The target site poses a mixed chemical problem. Two helices lie side by side, and between them runs a greasy strip of leucine, valine, methionine and proline. Glutamines interrupt that strip, and acidic side chains line its edges. A binder has to bury hydrophobic surface against the strip, satisfy the polar groups within it, and answer the negative charge around it.

The target is a (2Fe-2S) ferredoxin domain-containing protein from bacteria; ferredoxins carry electrons by means of an iron-sulfur cluster. The binder is a 67-residue miniprotein that meets the helices mainly with a β-sheet. All structures and effects described here come from computer prediction, not measurement, and real binding may differ.

Target sequence: MGAKDLTQVERHIFLCNGTACNEKGAEGVVVLLRQMVKEIGMDTRIHTTRTRCNGRCDDGPIVIIQPDGVWYGAVTPSVAQEIVLDHLSDNLVVDSHILYRWGASIITSQVKPRP

Starting binder sequence: DIKDFKDATIKDVKTIREKGLIKIESGIAVDKNGKEYTVTLTYFFKKSPTLGFIFENDVLLYRFKIN

The predicted pose of the binder on its target:
């Protein structure tokens, strides 16, 4: 049909589908997230890209949202639905699953750091 | 996507999120052999079909729509 009009894209979402993330269900997260974005009418304003590993596989599945600068970890299908409905639709980040926000000097893992 | 769960029974449904015109229910889908799976149903009242997603250990197996 046509190339995506990038001038209409307000957020670019990177969906980690590296081996470790896929073992934790990341491919299903992609399918679910894309379907829900379409159903809420945001598929022209949200662009999604499947990526290979982003270097945080132990915290996966990883979802990265730009330009917001948010890295989500432990993104299950339930968390992905919350991201779409809260973060993408209502601009309310899902705090409980933030791994990293751009500019921070620490990482806030959903998997507790080992002491 | 959809066809293998046409005969599935859904039980133990509960609402896990309800905000505005969107509701999400979680439940258990049981296939013809009695195997149990997680199912979620997302309702977009007055906007779109209901979306169903069936999982095994957070791995998406099937998706379906209810108009």
């Amino acid at each position: 049909m046509g190339a995506k009009d990038l001038t209409q894209v307000e957020r670019h979402i990177f969906l980690c589908n590296g081996t470790a993330c896929n073992e934790k269900g990341a491919e299903g997260v992609v399918v679910l997230l894309r379907q829900m974005v379409k159903e809420i009418g945001m598929d022209t304003r949200i662009h999604t890209t499947r990526t290979r590993c982003n270097g945080r596989c132990d915290d996966g599945p990883i979802v990265i949202i730009q330009p917001d600068g948010v890295w989500y970890g432990a993104v299950t299908p339930s968390v992905a639905q919350e991201i779409v409905l809260d973060h993408l639709s209502d601009n309310l980040v899902v705090d409980s699953h933030i791994l990293y926000r751009w500019g921070a000097s620490i990482i806030t893992s959903q998997v507790k750091p080992r002491p | 996507d959809i066809k293998d769960f046409k005969d599935a029974t859904i039980k133990d449904v509960k609402t896990i999120r309800e905000k505005g015109l969107i509701k999400i229910e979680s439940g258990i889908a049981v296939d013809k052999n009695g195997k149990e799976y997680t199912v979620t149903l997302t309702y977009f009242f007055k906007k779109s079909p209901t979306l169903g997603f069936i999982f095994e250990n957070d791995v998406l197996l099937y998706r379906f729509k209810i108009n």

On the target, the first helix presents Gly28, Val31, Leu32, Gln35, Met36, Glu39 and Ile40, and the second presents Pro77, Ser78, Gln81, Leu85, Asp86, Ser89 and Asp90. In the starting binder, Phe53, Phe55 and Leu60 covered the greasy strip, Leu51 lay against Gln35 and Glu39, and Arg17 and Lys19 faced the acidic end of the second helix. This design was the first baseline. Each mutant was compared with the baseline of its moment and replaced it only if predicted to bind better.

## Mutant 1: Thr42Gln

This single substitution, in the binder's strand 4, was predicted to bind better than the baseline. Thr42 had made a hydrogen bond to target Gln81. Gln42 kept that bond and also lay against Met36 on the neighboring helix. The likely reason is reach: glutamine is longer than threonine but still carries a polar end. Gln42 was carried forward into the new baseline.

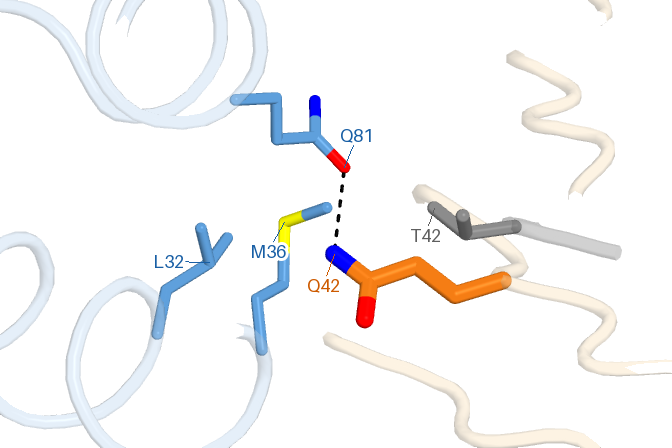
Close-up of Thr42Gln, with the old side chain in gray, the new one in orange, and target residues Leu32, Met36 and Gln81 in blue. Only one of the repeated predictions is pictured each time, with dashes for its possible hydrogen bonds; only those that persist from model to model count as bonds in the text.

## Mutant 2: Ile24Leu, Pro49Thr and Val59Lys

With these three substitutions together, the mutant was predicted to bind better. In strand 3, Ile24 had touched Gln81; Leu24 touched Met36, Gln81 and Leu85. In strand 5, Pro49 had no steady contact, and Thr49 only grazed Glu39. In strand 6, Val59 had sat at the fringe near Glu23 and Gly25, whereas Lys59 lay along Glu23, where its positive charge suits an acidic neighbor. The three were never separated, so the gain belongs to the group. All three joined the baseline.

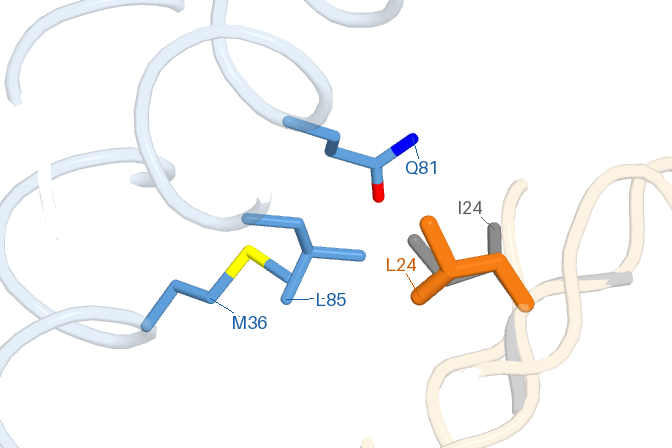
Close-up of Ile24Leu, with target residues Met36, Gln81 and Leu85.

## Mutant 3: Lys14Thr, Gln42Thr and Arg63Pro

This combination was predicted to bind worse, and the binder shifted on the target. Position 14, in strand 2, had no steady contact before or after. Thr42 touched Met36 but lost the hydrogen bond to Gln81. In strand 6, Arg63 had rested on Val31 and hydrogen-bonded to Gln35; Pro63 kept only a packing contact with Gln35. Fewer polar partners for the two glutamines may explain the decline, though the shift and the three simultaneous changes blur the cause. The baseline was unchanged.

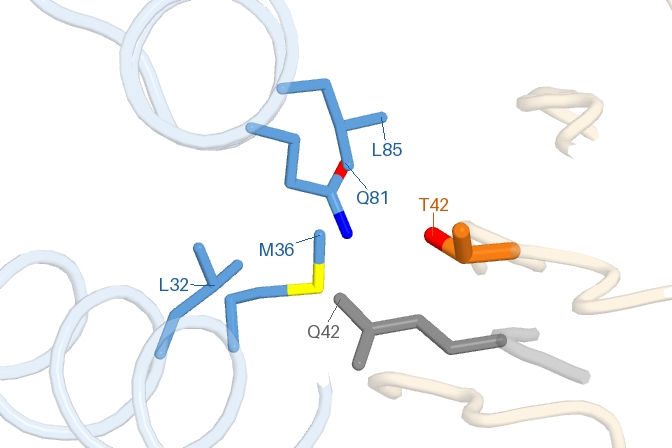
Close-up of Gln42Thr, with target residues Leu32, Met36, Gln81 and Leu85.

## Mutant 4: Leu21Asp and Thr40His

This pair was predicted to bind better. Position 21 sits in a loop and had no steady target contact with either residue. In strand 4, Thr40 had only brushed Gln81, while His40 lay against Pro77. The broader histidine ring plausibly covers proline better than small threonine does. Elsewhere, Lys65 gained a salt bridge with Glu39, while Arg17 lost one with Glu82. The pair was not split, so neither change can claim the gain. Both entered the baseline.

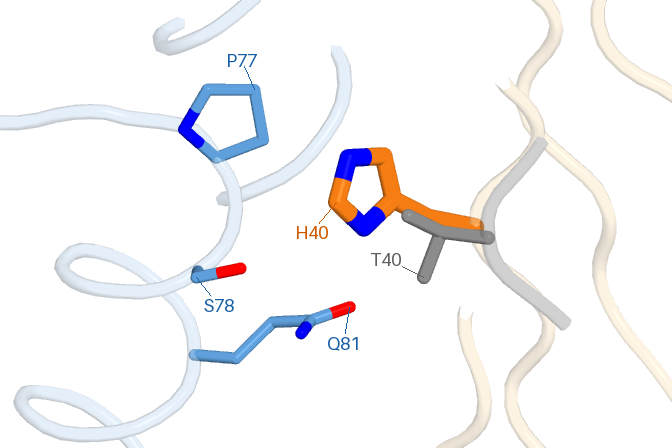
Close-up of Thr40His, with target residues Pro77, Ser78 and Gln81.

## Mutant 5: Lys14Ile

This substitution in strand 2 was predicted to bind about as well as the baseline. Neither Lys14 nor Ile14 had a steady contact with the target, which fits the flat result: swapping a charged side chain for a greasy one matters little to an interface it does not reach. The baseline kept Lys14.

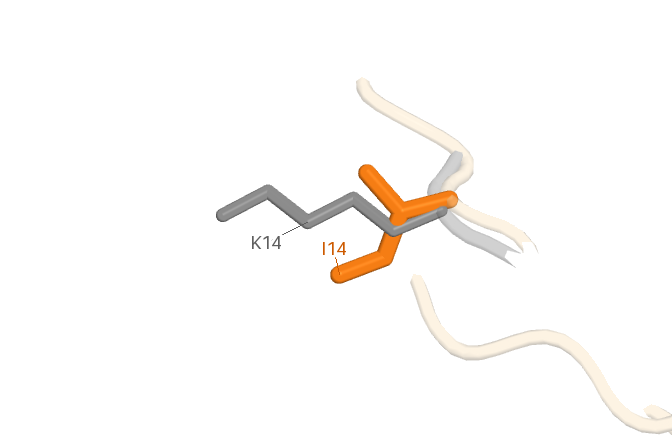
Close-up of Lys14Ile, where no target residue is close enough to be drawn.

## Mutant 6: Asp4Leu

Here, in the binder's helix, an acidic residue gave way to a hydrophobic one, and predicted binding was essentially unchanged. Position 4 had no steady target contact in either form, so the absence of an effect is unsurprising. Asp4 stayed in the baseline.

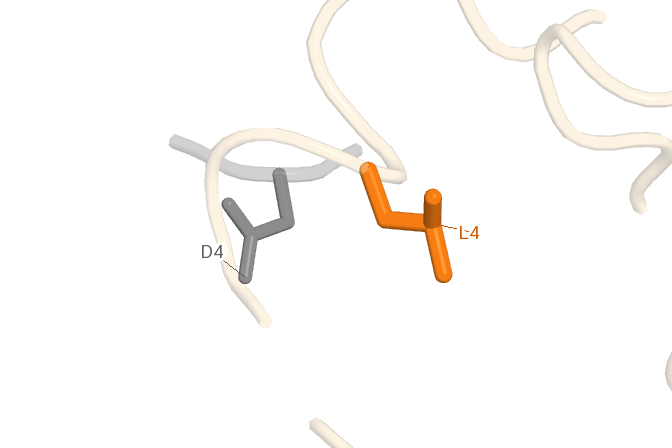
Close-up of Asp4Leu, where no target residue is close enough to be drawn.

## Mutant 7: Ile16Thr, Leu61Ala and Asn67Gln

Together these substitutions were predicted to bind better, yet none of the three positions touched the target before or after. Positions 16 and 61 lie in strands 2 and 6, and position 67 is at the chain's end. The one interface change noted was that Arg17, next to position 16, regained packing on Leu85. The contacts do not really explain the improvement, nor show which substitution mattered. All three were carried into the baseline.

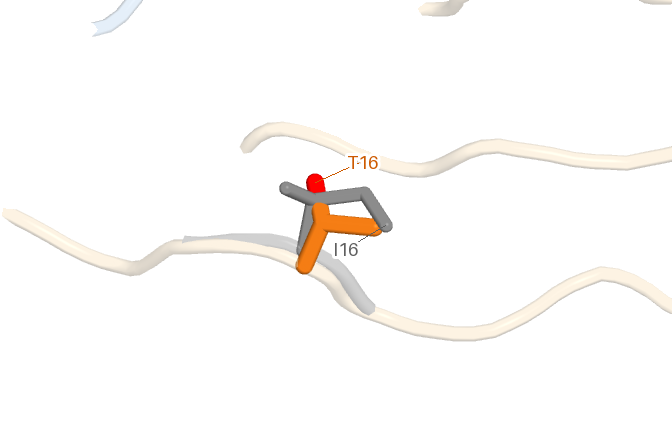
Close-up of Ile16Thr, where no target residue is close enough to be drawn.

## Mutant 8: His40Ser, Thr49Lys and Phe55Gln

This mutant was predicted to bind far worse. Ser40 lost the contact with Pro77 and only grazed Ser78. Lys49 kept Thr49's contact with Glu39 and added a salt bridge. In strand 5, Phe55 had covered Gly28, Leu32 and Pro77; Gln55 touched only Pro77 and hydrogen-bonded to Ser78. New polar contacts evidently did not compensate, perhaps because less hydrophobic surface was buried. The three changes cannot be ranked against one another. The baseline was retained.

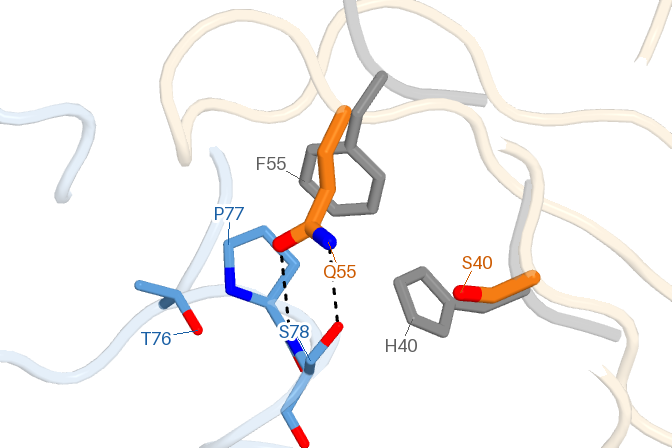
Close-up of Phe55Gln and His40Ser, with the old binder laid onto the new pose and target residues Thr76, Pro77 and Ser78.

## Mutant 9: Val13Met

This loop substitution was predicted to bind about as well as the baseline. Val13 had no steady contact with the target, and the longer Met13 found none, so there was little at the interface for it to alter. Val13 was kept.

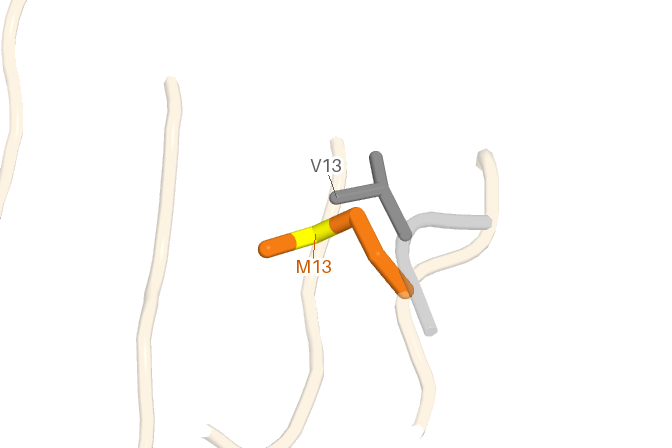
Close-up of Val13Met, where no target residue is close enough to be drawn.

## Mutant 10: Gln42Glu and Phe55Arg

This pair was predicted to bind far worse, and the model could not settle on a reliable placement for the binder, so the new contacts cannot be read. In the baseline, Gln42 packed on Met36 and Gln81 and hydrogen-bonded to Gln81, while Phe55 covered Gly28, Leu32 and Pro77. Both substitutions put charge where the baseline had none, and charge is costly to bury against greasy neighbors; that is a plausible reason, but the pair leaves the shares unknown. The baseline stood.

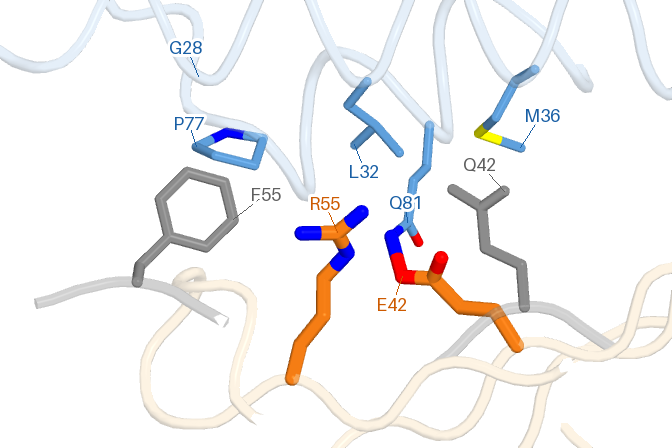
Close-up of Gln42Glu and Phe55Arg, with target residues Gly28, Leu32, Met36, Pro77 and Gln81.

## Mutant 11: Leu51Ser

Alone, this strand 5 substitution was predicted to bind worse. Leu51 had packed on Gln35 and Glu39. Ser51 formed a hydrogen bond to Gln35 but gave up that packing, and Gln42 lost its packing on Met36 and Gln81 too. Serine is small and polar, so it probably could not replace the bulk of leucine. Leu51 remained in the baseline.

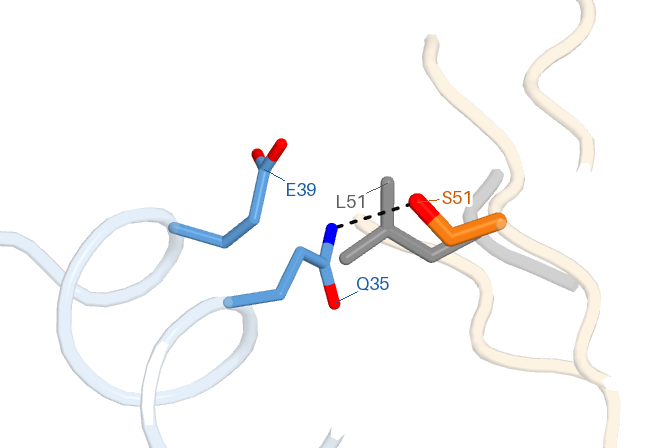
Close-up of Leu51Ser, with target residues Gln35 and Glu39.

## Mutant 12: Lys19Arg, Phe55Met and Lys65Met

The three together were predicted to bind far worse. In strand 2, Lys19 had made a salt bridge with Asp90 and a side-chain hydrogen bond to the backbone of Leu85. Arg19 kept both and added contacts with Leu85 and Ser89. Met55, however, only grazed Gly28 and Pro77, and Met65 lost the salt bridge Lys65 had made with Glu39. The losses at 55 and 65 may outweigh the gains at 19, but no single substitution was isolated. The baseline did not change.

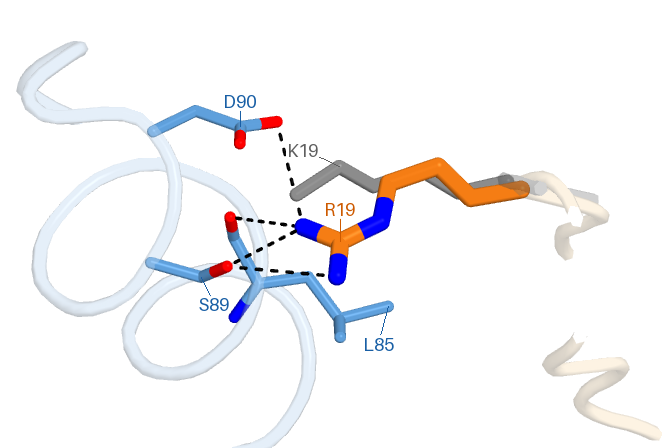
Close-up of Lys19Arg, with target residues Leu85, Ser89 and Asp90.

## Mutant 13: Leu24Arg and Phe55Met

This pair, too, was predicted to bind far worse, again without a dependable placement on the target. Leu24 had packed on Gln81 and Leu85, and Phe55 on Gly28, Leu32 and Pro77. Both positions gave up hydrophobic side chains that had been in contact, one of them for a charged residue, which may have weakened the greasy core of the interface. How much each contributed is unknown. Leu24 and Phe55 stayed.

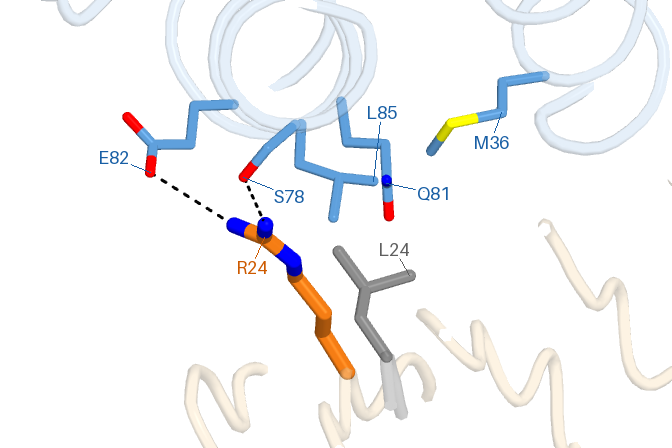
Close-up of Leu24Arg, with target residues Met36, Ser78, Gln81, Glu82 and Leu85.

## Mutant 14: Leu51Tyr, Phe53Ile and Lys65His

With these substitutions the mutant was predicted to bind far worse. Tyr51 kept the contacts with Gln35 and Glu39 and added a hydrogen bond to Glu39. Ile53 still touched Leu32 but lost Gln35, and His65 had no steady contact in place of Lys65's salt bridge with Glu39. A smaller side chain at 53 and a missing charge pair at 65 are both reasonable suspects, and the combination cannot separate them. The baseline was kept.

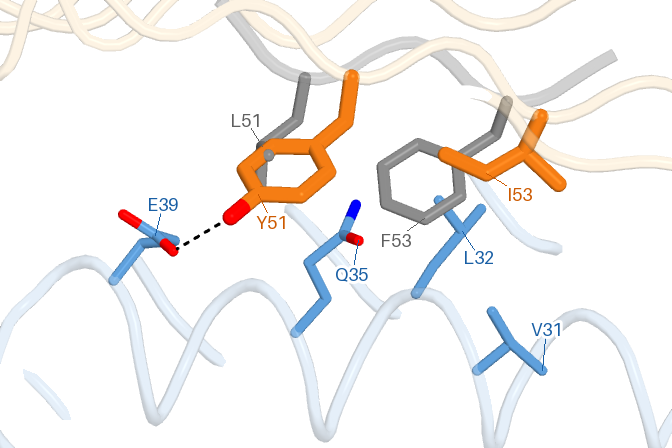
Close-up of Leu51Tyr and Phe53Ile, with target residues Val31, Leu32, Gln35 and Glu39.

## Mutant 15: Arg17Ile

This lone substitution in strand 2 was predicted to bind worse. Arg17 had packed on Leu85 and formed a salt bridge with Asp86; Ile17 packed on Glu82 instead. Lys19 picked up a salt bridge with Asp86, but that did not restore the predicted binding. The probable cause is the loss of a positive charge beside an acidic stretch of helix. Arg17 was retained.

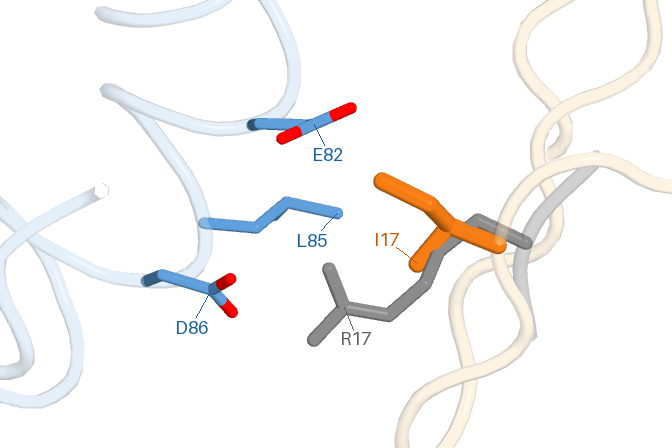
Close-up of Arg17Ile, with target residues Glu82, Leu85 and Asp86.

## Mutant 16: Leu51Met, Phe53Leu and Lys65Ala

This trio was predicted to bind far worse. Met51 held on to Gln35 but not Glu39, Leu53 held on to Leu32 but not Gln35, and Ala65 reached nothing, ending the salt bridge with Glu39. Gln42 also lost its packing on Met36 and Gln81. The contact losses were spread across the sheet, which fits the large drop without naming a single culprit. The baseline was left as it was.

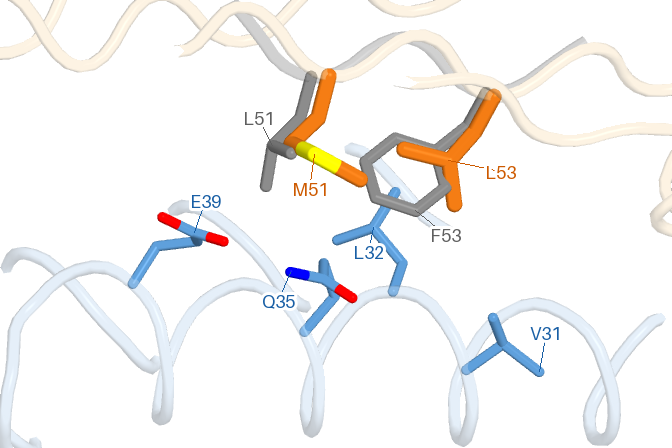
Close-up of Leu51Met and Phe53Leu, with target residues Val31, Leu32, Gln35 and Glu39.

## Mutant 17: Phe53Met

On its own, this strand 5 substitution was predicted to bind far worse. Phe53 had packed on Leu32 and Gln35; Met53 packed on Val31 and Leu32. Gln42 meanwhile lost both its hydrogen bond to Gln81 and its packing there. Methionine is hydrophobic but lacks an aromatic ring, so it may be a poor stand-in for phenylalanine here, although the contacts alone hardly account for so large a drop. Phe53 remained in the baseline.

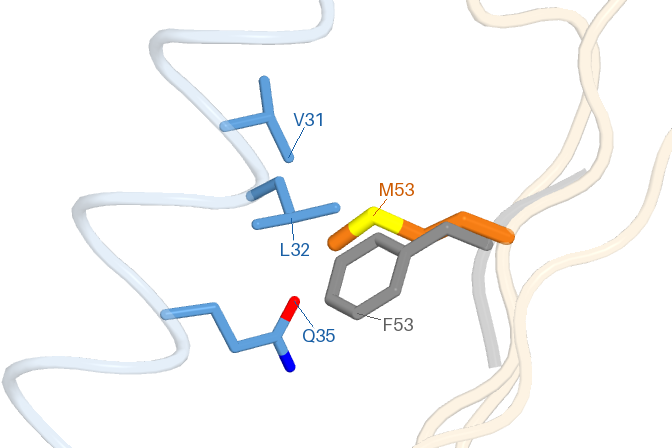
Close-up of Phe53Met, with target residues Val31, Leu32 and Gln35.

## Mutant 18: Lys19Pro, Leu24Phe and Phe53Tyr

These three substitutions gave a mutant predicted to bind far worse. Pro19 packed on Leu85 but lost Lys19's hydrogen bond and its salt bridge with Asp90. Phe24 touched Met36 as well as Gln81 and Leu85, and Tyr53 kept Leu32 but not Gln35. Proline has no charge to offer Asp90, a likely part of the problem, though the other two changes may have contributed. None was carried forward.

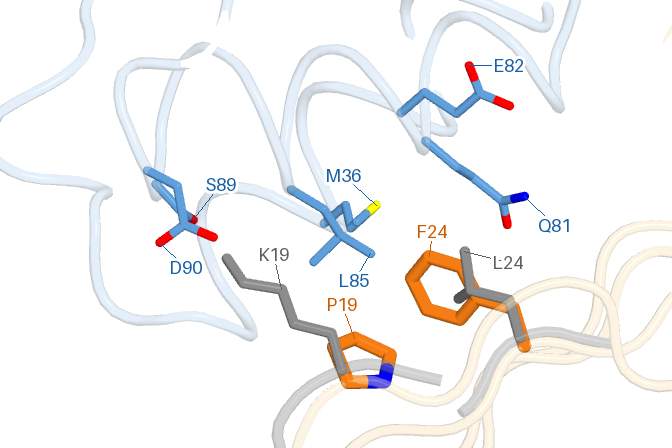
Close-up of Leu24Phe and Lys19Pro, with target residues Met36, Gln81, Glu82, Leu85, Ser89 and Asp90.

## What this target wants from a binder

The best design overall was mutant 7, which combines the substitutions of mutants 1, 2, 4 and 7. It was predicted to bind far better than the starting binder, with a confidently modelled interface.

Final binder sequence: DIKDFKDATIKDVKTTREKGDIKLESGIAVDKNGKEYTVHLQYFFKKSTTLGFIFENDKLAYRFKIQ

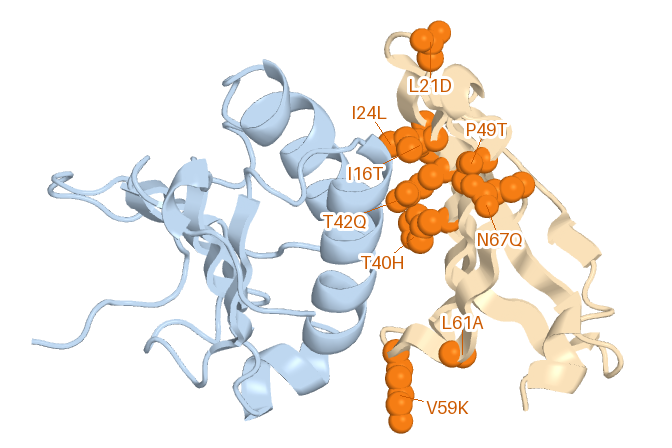
The whole final complex, with the target in pale blue, the binder in pale orange, and the side chains that differ from the start as orange spheres.

The predictions favor a hydrophobic center with polar and positively charged surroundings. At position 53 they favor phenylalanine against Leu32 and Gln35: methionine alone was costly, and isoleucine, leucine and tyrosine all appeared in failing groups. Phenylalanine also looks preferable at 55, against Gly28, Leu32 and Pro77, since every mutant carrying glutamine, arginine or methionine there fell far behind, though never with that change alone. Leucine suits 51, where serine by itself was worse. Leucine at 24 is a reasonable choice, but its evidence comes only from combinations.

Between the helices, position 42 favors a long, neutral, polar side chain: glutamine improved on threonine when tested alone. Histidine at 40, against Pro77, is supported less firmly, because it arrived with another substitution.

Around the edge, positive charge answers the target's acids. Arg17, near Asp86, has direct support from a single substitution. Lys19 near Asp90 and Lys65 near Glu39 make sensible charge pairs, but their replacements were tested only in groups.

What to avoid, on this evidence, is trading central hydrophobic bulk for polar or charged groups, or assuming that one new hydrogen bond will repay lost packing. Positions 4, 13 and 14, away from the target, tolerated single substitutions with little predicted effect. Mutant 7 is a reminder that changes outside the interface can still matter for reasons the contacts do not show.